Designing a minibinder for an AMMECR1 domain protein

The target is an AMMECR1 domain protein from Herpetosiphon.

Target sequence: MPKQAALIVQDPLVVLARQAVNRFIRQGELLPVTEPLPSDQRRSQGVYVSLIKAGQLRGCVGSVQPQQASLAKEVIYMAVAAAVHDPRFRPVQLDELDQLSYIVDLVENLALLKNKAAHDPVAEGLRVQRGRNQGVVLPNTTGITTFEQQRQLAYQRAGLELTISATLERFQVRRIIELSGNYQETISL

Starting binder sequence: MEELLERFKEMFEELLERFGGKSEKVLENILKVFKVVMKQYLEDDGWSDEQIEEFIKEIKKLAKQ

Here is the predicted structure of the unmutated complex.
Amino acid sequence: MPKQAALIVQDPLVVLARQAVNRFIRQGELLPVTEPLPSDQRRSQGVYVSLIKAGQLRGCVGSVQPQQASLAKEVIYMAVAAAVHDPRFRPVQLDELDQLSYIVDLVENLALLKNKAAHDPVAEGLRVQRGRNQGVVLPNTTGITTFEQQRQLAYQRAGLELTISATLERFQVRRIIELSGNYQETISL
Amino acid sequence: MEELLERFKEMFEELLERFGGKSEKVLENILKVFKVVMKQYLEDDGWSDEQIEEFIKEIKKLAKQ
């Protein structure tokens, strides 16, 4: 009994991230904003884009608050930034493009932190804010398993001494992972 | 710290070299994307918005040379 190979259908946002990085690395151009998303997409939304190579982080840039007028533009800019402006890594090279995979994290449900005892840093991120100082820690950050660990890192990123009072906000991400070119559903024979 | 600034300059110079001889539009695109991340990384070192903008001006000067 032959079974059809599963169609690999990528989410439009990871397709957009890949197209943006490829266009920029090949030509130095920003992909034009076309509204590729359904009308139910928000006009603007914070996102993080991660590039993965050989199972390891190759670049990651994002923001909890949107910096662009549309989700499409936010993804384009953050994807290119993750590719060429993450100081932990050399800018992505042309010969790496076919070795990359993409993760788009959509920031959702940003709200004041009401119950610190119930906060789970694996499930939710944290933003610390005081005036211009801001620090963000994404959910499920390596080595961060308690609220106090997450708070300390967020304060450090905000440039705040731990004793300073600041606004604490929690958020969730909806993670969109590009399916691998070799990923296939099991074909039953 | 000067290490982070130097790292960004090296990355920017690499991009400029890669796209050398391209239009001023390519330079604008590089800078548009660069501005997106600069506040994020430089604020960990305690930089103000004014210091970040001054750094961007320095990068632009290097690009024009």
């Amino acid at each position: 009994m032959p079974k059809q190979a599963a169609l690999i259908v990528q989410d439009p946002l990871v397709v957009l991230a890949r197209q943006a990085v490829n266009r920029f690395i090949r030509q130095g151009e920003l992909l034009p904003v076309t509204e590729p998303l359904p009308s139910d997409q928000r006009r603007s939304q914070g996102v993080y884009v991660s590039l993965i190579k050989a199972g390891q982080l190759r670049g990651c840039v994002g923001s909890v608050q949107p910096q662009q007028a549309s989700l499409a533009k936010e993804v384009i800019y953050m994807a290119v930034a993750a590719a060429v402006h993450d100081p932990r890594f050399r800018p992505v090279q042309l010969d790496e493009l076919d070795q990359l995979s993409y993760i788009v994290d959509l920031v959702e449900n940003l709200a004041l932190l009401k119950n610190k005892a119930a906060h789970d840093p694996v499930a939710e991120g944290l933003r610390v804010q005081r005036g211009r100082n801001q620090g963000v820690v994404l959910p499920n950050t390596t080595g961060i398993t308690t609220f106090e660990q997450q708070r300390q890192l967020a304060y450090q990123r905000a440039g705040l001494e731990l004793t300073i009072s600041a606004t604490l906000e929690r958020f969730q991400v909806r993670r969109i992972i590009e399916l691998s070119g070799n990923y296939q559903e099991t074909i039953s024979l | 710290m000067e290490e982070l600034l130097e790292r960004f300059k090296e990355m920017f110079e690499e991009l400029l070299e890669r796209f050398g001889g391209k239009s001023e539009k390519v330079l604008e695109n590089i800078l548009k994307v660069f501005k997106v991340v600069m506040k994020q990384y430089l604020e960990d070192d305690g930089w103000s918005d004014e210091q970040i903008e001054e750094f961007i001006k320095e990068i632009k000067k290097l690009a024009k040379q």

All structures and changes in binding described here come from computation, not from measurement.

1. What happens when the binder's Tyr41, which rests against target Pro87 from helix 2, is mutated to Phe? Prediction: The candidate ranks lower than the starting design. Phe keeps the proline contact and lacks only the hydroxyl, so the contacts do not explain the loss.

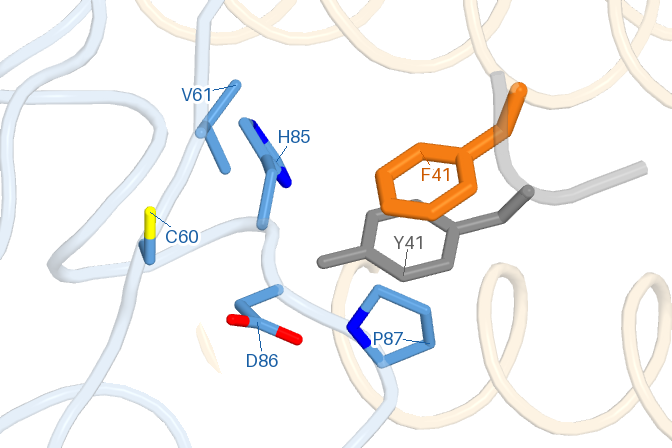
Tyr41 to Phe near target His85, Asp86 and Pro87, with the old side chain gray, the new one orange and target residues blue. These views use one predicted model apiece and draw its polar contacts as dashes; the text counts only contacts that most of the models share.

2. Binder Lys32 lies against target Leu30. How does Lys32 to Trp fare? Prediction: A much weaker binder is expected. Trp meets target Tyr77 instead, while binder Val36 loses target Tyr77 and Met78, and binder Glu14 stops packing against target Arg90. The bulky ring may crowd out its neighbor on the helix.

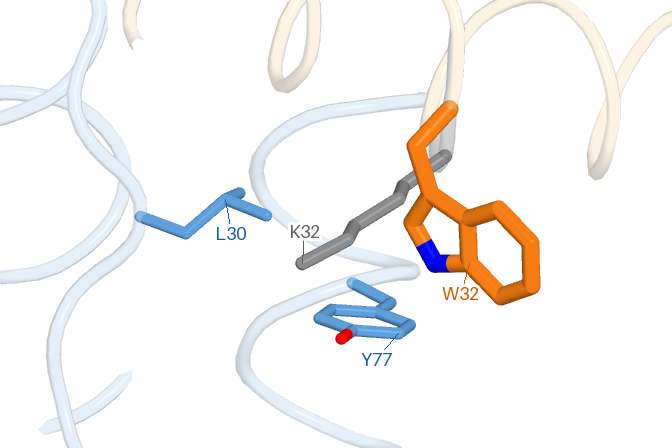
Lys32 to Trp, with target Leu30 and Tyr77.

3. What about Val33 to Pro, Phe34 to Met and Trp47 to Met together? Val33 touches target Leu30, Val80, Ala81 and His85, Phe34 lies against that histidine, and Trp47, in a loop, has no stable partner. Prediction: The combination is expected to enhance affinity and becomes the current lead. Pro33 keeps all but the histidine contact, Met34 preserves the packing and backbone hydrogen bond to target His85, and Met47 bonds to the backbone of target Arg132. Compact proline may suit its nonpolar patch, but no single mutation can be credited.

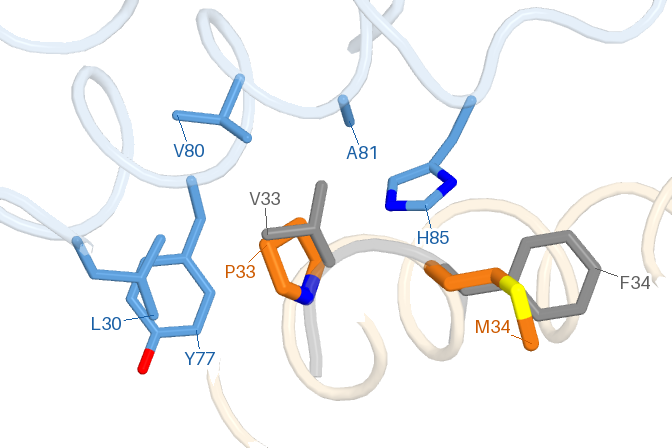
Val33 to Pro and Phe34 to Met, with target Leu30, Val80, Ala81 and His85.

4. Binder Gln40 hydrogen-bonds to the backbone of target Gly62. Does shortening it, Gln40 to Asn, matter? Prediction: The mutation is neutral, and the current lead stays. Asn keeps that bond and adds one to target Gln67, suggesting that either amide can serve here.

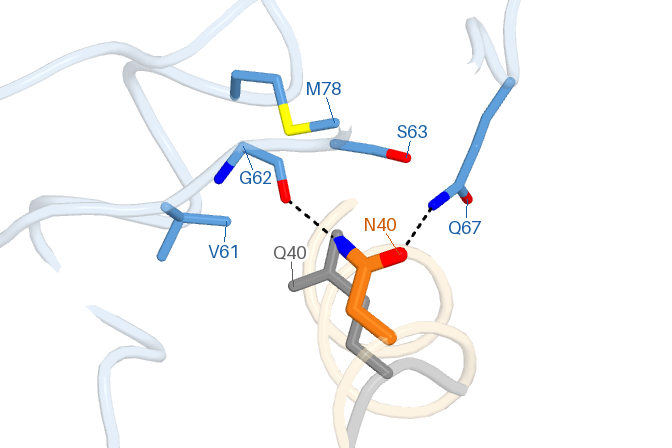
Gln40 to Asn, with target Gly62 and Gln67.

5. How do Ile30 to Arg, Lys32 to Pro and Val36 to Leu perform? Ile30 bonds through its backbone to target His85, Lys32 touches target Leu30 and Tyr77, and Val36 meets target Met78. Prediction: The result is a large loss. Arg30 reaches target Phe24 but gives up the histidine bond, Pro32 keeps its partners, and Leu36 adds target Gln67. Binder Arg7 and Asn29 also lose bonds to the target backbone, so the new charge or another proline may have shifted the helices.

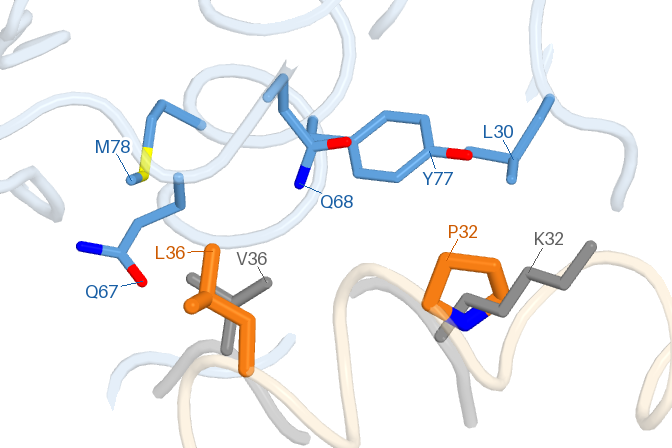
Val36 to Leu and Lys32 to Pro, with target Leu30, Gln67, Tyr77 and Met78.

6. What follows from Arg7 to Lys, Phe19 to His and Tyr41 to Val? Arg7 bonds to the backbone of target Pro87 and Phe89, Phe19 covers target Phe24, Ile25, Gln27 and Gly28, and Tyr41 touches target Pro87. Prediction: These mutations are expected to reduce affinity. Lys7 touches the proline without either bond, His19 retains only Gly28, now with a hydrogen bond, and Val41 falls out of contact. Any of these losses could contribute.

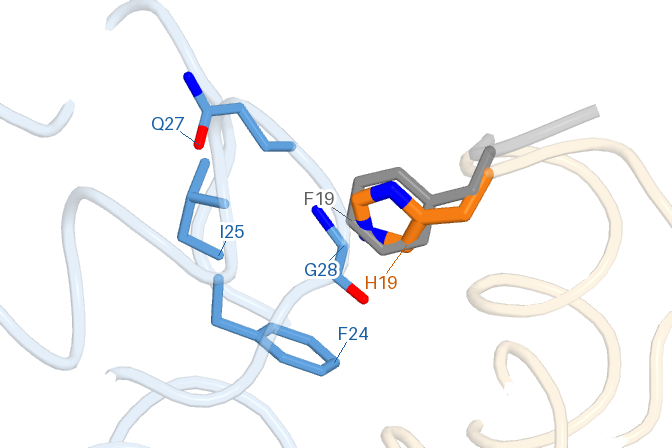
Phe19 to His, with target Phe24, Ile25, Gln27 and Gly28.

7. What if Arg7 to Lys comes with Met34 to Val and Glu43 to Gln? Arg7 grips the target backbone at Pro87 and Phe89, Met34 touches and bonds to target His85, and Glu43 grazes target Arg132. Prediction: This candidate ranks far lower than the current lead. Lys7 and Val34 keep their packing but lose the hydrogen bonds, while Gln43 changes little. Arginine's branched tip can bridge backbone carbonyls more readily than lysine's amine, which may be part of the reason.

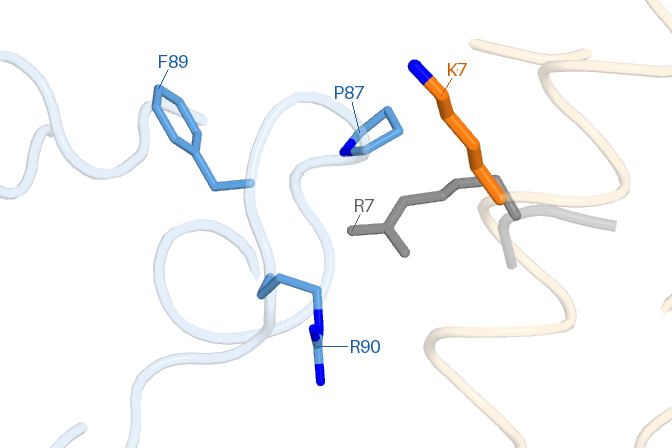
Arg7 to Lys, with target Pro87, Phe89 and Arg90.

8. Where do Glu14 to Met, Pro33 to Leu and Tyr41 to Phe take the design? Glu14 forms a salt bridge with target Arg90, bonds to Gln93 and touches Pro91. Pro33 sits on target Leu30, Val80 and Ala81, and Tyr41 on target Pro87. Prediction: The set is strongly deleterious. Met14 keeps only Pro91, Leu33 trades Ala81 for target Phe24 and Tyr77, and Phe41 stays on Pro87. Lost charge pairing and extra bulk at position 33 are both plausible causes.

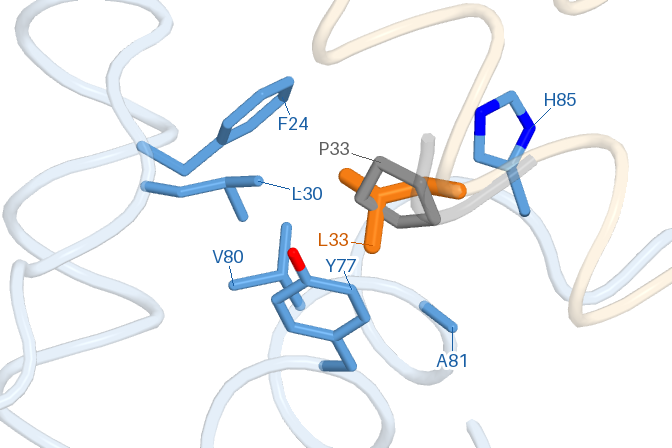
Pro33 to Leu, with target Phe24, Leu30, Tyr77, Val80 and Ala81.

9. What is the effect of Glu43 to Gln, Asp44 to Gln and Asp45 to Tyr at the end of helix 2? Glu43 skims target Arg132, Asp44 bonds to the backbone of target Gln134, and Asp45 has no lasting contact. Prediction: A stronger binder is expected, and this becomes the current lead. Gln43 lies against target Gln134, Gln44 touches target Ala158 and bonds through its backbone to Asn133, and Tyr45 brushes that asparagine. Binder Ser48 also meets target Arg132. Removing clustered negative charges may help this end settle, though the mutations are not tested singly.

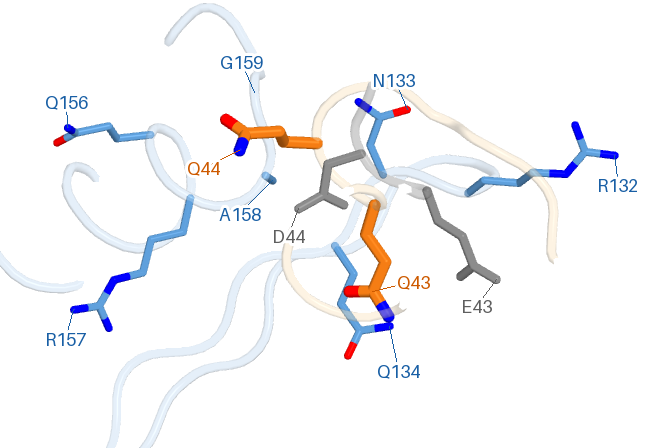
Asp44 to Gln and Glu43 to Gln, with target Arg132, Asn133, Gln134 and Ala158.

10. How does the binder take Leu15 to Tyr, Pro33 to Ile and Lys39 to Met? Leu15 touches target Val84 and Pro91, Pro33 nestles against target Leu30, Val80 and Ala81, and Lys39 only just reaches target Gln67. Prediction: Affinity is expected to fall sharply. Tyr15 exchanges Pro91 for target Phe24, Ile33 adds target Tyr77 and His85, and Met39 has no steady partner. Larger side chains at 15 and 33 may push the helices away despite touching new residues.

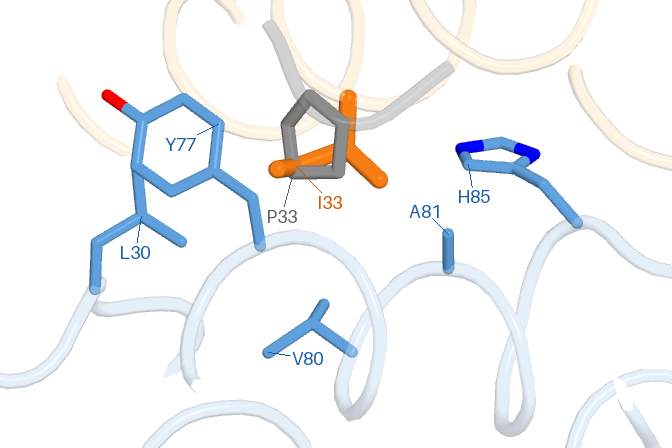
Pro33 to Ile, with target Leu30, Tyr77, Val80, Ala81 and His85.

11. Binder Val37 faces target Val61, Ala81 and His85. What does Val37 to Ala do? Prediction: The mutation is beneficial and gives a new current lead. Ala keeps Val61 and His85. Binder Tyr41 gains a bond to the backbone of target Cys60, Met34 recovers its bond to target His85, and Val36 regains target Tyr77, although Gln44 leaves target Ala158. The smaller side chain probably lets helix 2 sit closer.

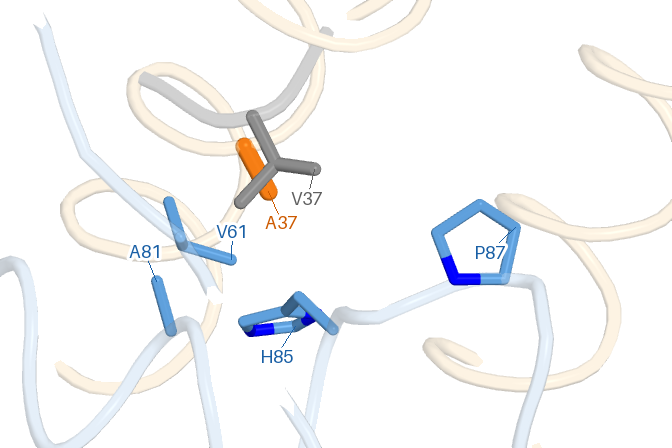
Val37 to Ala, with target Val61, Ala81 and His85.

12. Binder Met11, in helix 1, spans target His85, Asp86, Pro87 and Pro91. Does Met11 to Ile make a difference? Prediction: The candidate ranks level with the current lead, which is kept. Ile touches only Pro91, while binder Gln44 returns to target Ala158. Methionine's longer reach seems dispensable.

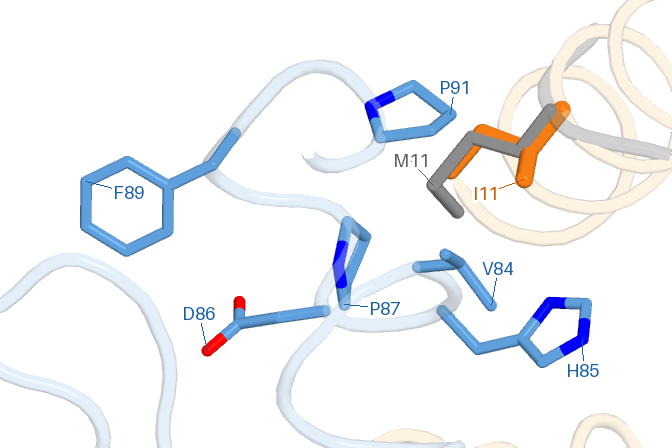
Met11 to Ile, with target His85, Asp86, Pro87 and Pro91.

13. What if Met11 to Ile is joined by Val36 to Pro and Glu58 to Lys? Met11 lies along the target's His85 to Pro91 stretch, Val36 touches target Tyr77 and Met78, and Glu58, in helix 3, is off the interface. Prediction: There is no clear gain or loss. Ile11 holds His85 and Pro91, Pro36 holds Met78, and Lys58 makes no contact. Binder Met34 and Tyr41 lose their bonds to target His85 and Cys60, but Gln40 picks up the Cys60 backbone, perhaps compensating.

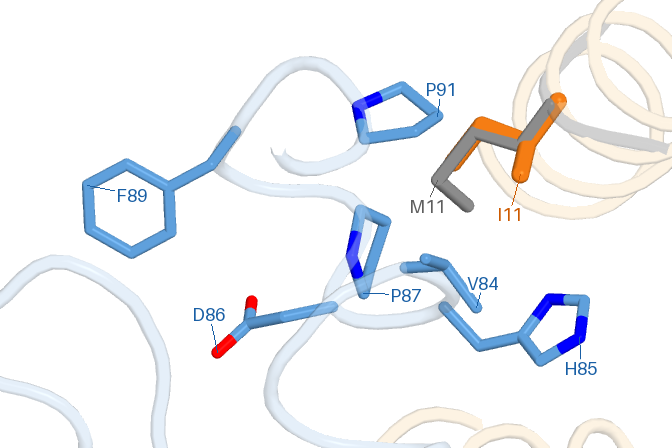
Met11 to Ile, with target Val84, His85 and Pro91.

14. What comes of Phe19 to Leu, Val36 to Pro and Ile59 to Leu? Phe19 covers target Phe24, Ile25, Gln27 and Gly28, Val36 meets target Tyr77 and Met78, and Ile59 has no target partner. Prediction: Affinity is expected to stay about the same. Leu19 keeps Phe24 and Gly28, Pro36 keeps Met78, and Leu59 remains out of contact. Binder Gln40 again takes over the bond to target Cys60. Smaller nonpolar residues appear adequate at 19 and 36.

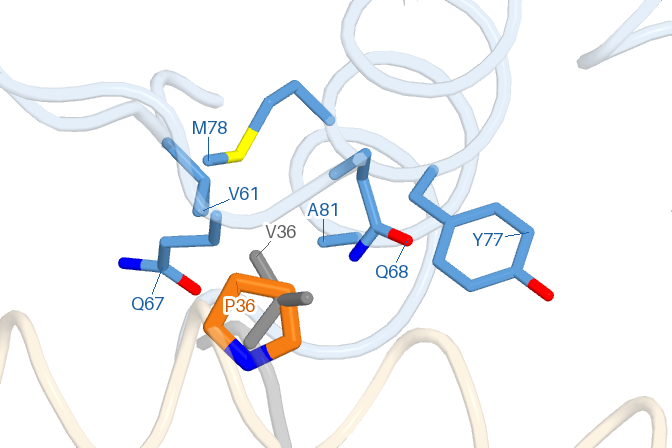
Val36 to Pro, with target Tyr77 and Met78.

15. How do Phe19 to Leu, Tyr41 to Phe and Gln43 to Ala compare with the current lead? Phe19 rests on the target between Phe24 and Gly28, and Gln43 on target Gln134. Tyr41 now bonds to target Cys60, Asp86 and Arg88 and lies against Asp86 and Pro87. Prediction: The ranking hardly moves. Leu19 retains just Gly28, and Ala43 still meets Gln134. Phe41 loses the hydrogen bonds but lies against Asp86, Pro87 and Arg88, so ring packing may suffice.

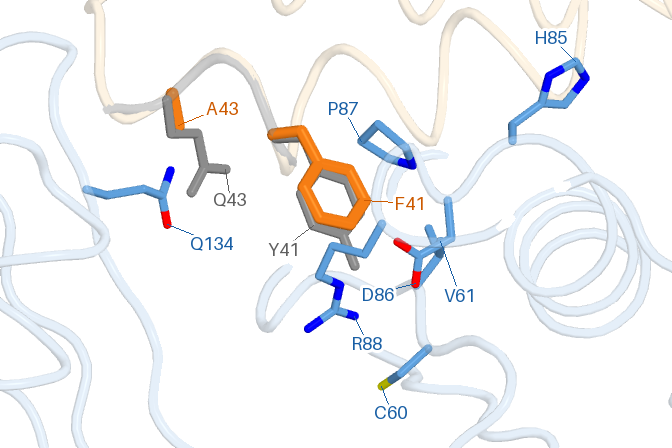
Tyr41 to Phe and Gln43 to Ala, with target Cys60, Asp86, Pro87, Arg88 and Gln134.

16. And Met11 to Ile with Val36 to Pro and Gln43 to Ala? Met11 reaches target His85, Asp86, Pro87 and Pro91, Val36 touches target Tyr77 and Met78, and Gln43 touches target Gln134. Prediction: The combination is neutral. Ile11 keeps His85 and Pro91, Pro36 keeps Met78, and Ala43 adds a backbone-to-backbone bond with Gln134. Such a bond needs no particular side chain, which may explain why alanine serves.

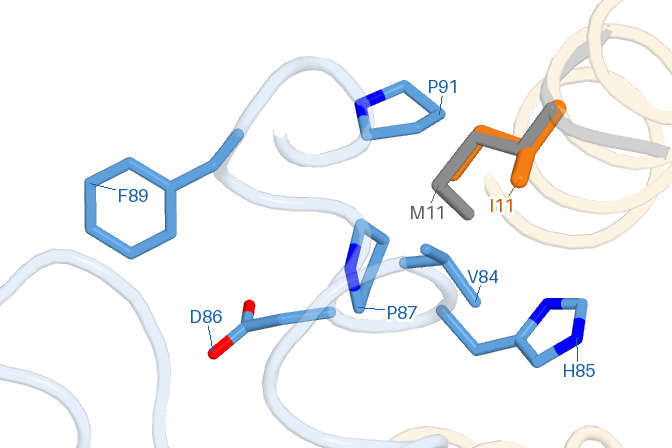
Met11 to Ile, with target His85, Pro87 and Pro91.

17. What does Tyr41 to Phe do alone, now that the tyrosine bonds to target Cys60, Asp86 and Arg88? Prediction: Binding is essentially unchanged, and the current lead stands. Phe gives up those bonds and lies against target Asp86, Pro87 and Arg88. The same mutation is a predicted loss in the starting design, so its effect apparently depends on the surrounding residues.

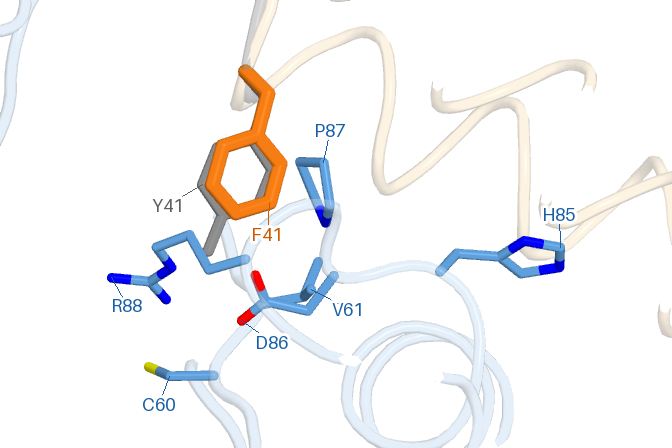
Tyr41 to Phe, with target Cys60, Asp86, Pro87 and Arg88.

The best design is candidate 11, which ranks far higher than the start and has a confidently predicted interface. It carries Val33 to Pro, Phe34 to Met, Val37 to Ala, Glu43 to Gln, Asp44 to Gln, Asp45 to Tyr and Trp47 to Met.

Final binder sequence: MEELLERFKEMFEELLERFGGKSEKVLENILKPMKVAMKQYLQQYGMSDEQIEEFIKEIKKLAKQ

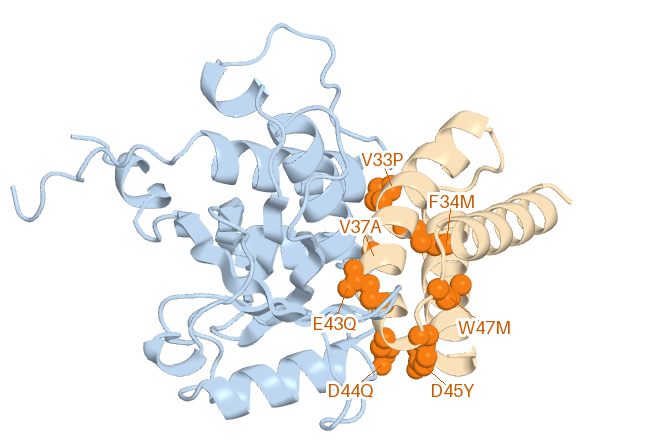
The final complex, with the target pale blue, the binder pale orange and side chains that differ from the start as orange spheres.

What does this target want from a binder? On helix 1, the predictions favor Arg7 for the target backbone at Pro87 and Phe89, Glu14 opposite target Arg90, and nonpolar residues at 11, 15 and 19. On helix 2, they favor compact Pro33 and Ala37 against target Val80, Ala81, Val61 and His85, with Ile30 and Met34 bonding through their backbones to that histidine. They also favor an amide at 40, an aromatic ring at 41 and uncharged residues at 43 to 45.

The predictions argue against Trp at 32 and, less certainly because these come only in combinations, against Lys at 7, loss of the acid at 14, and bulkier residues at 15 and 33. A close fit appears to matter more than touching additional target residues.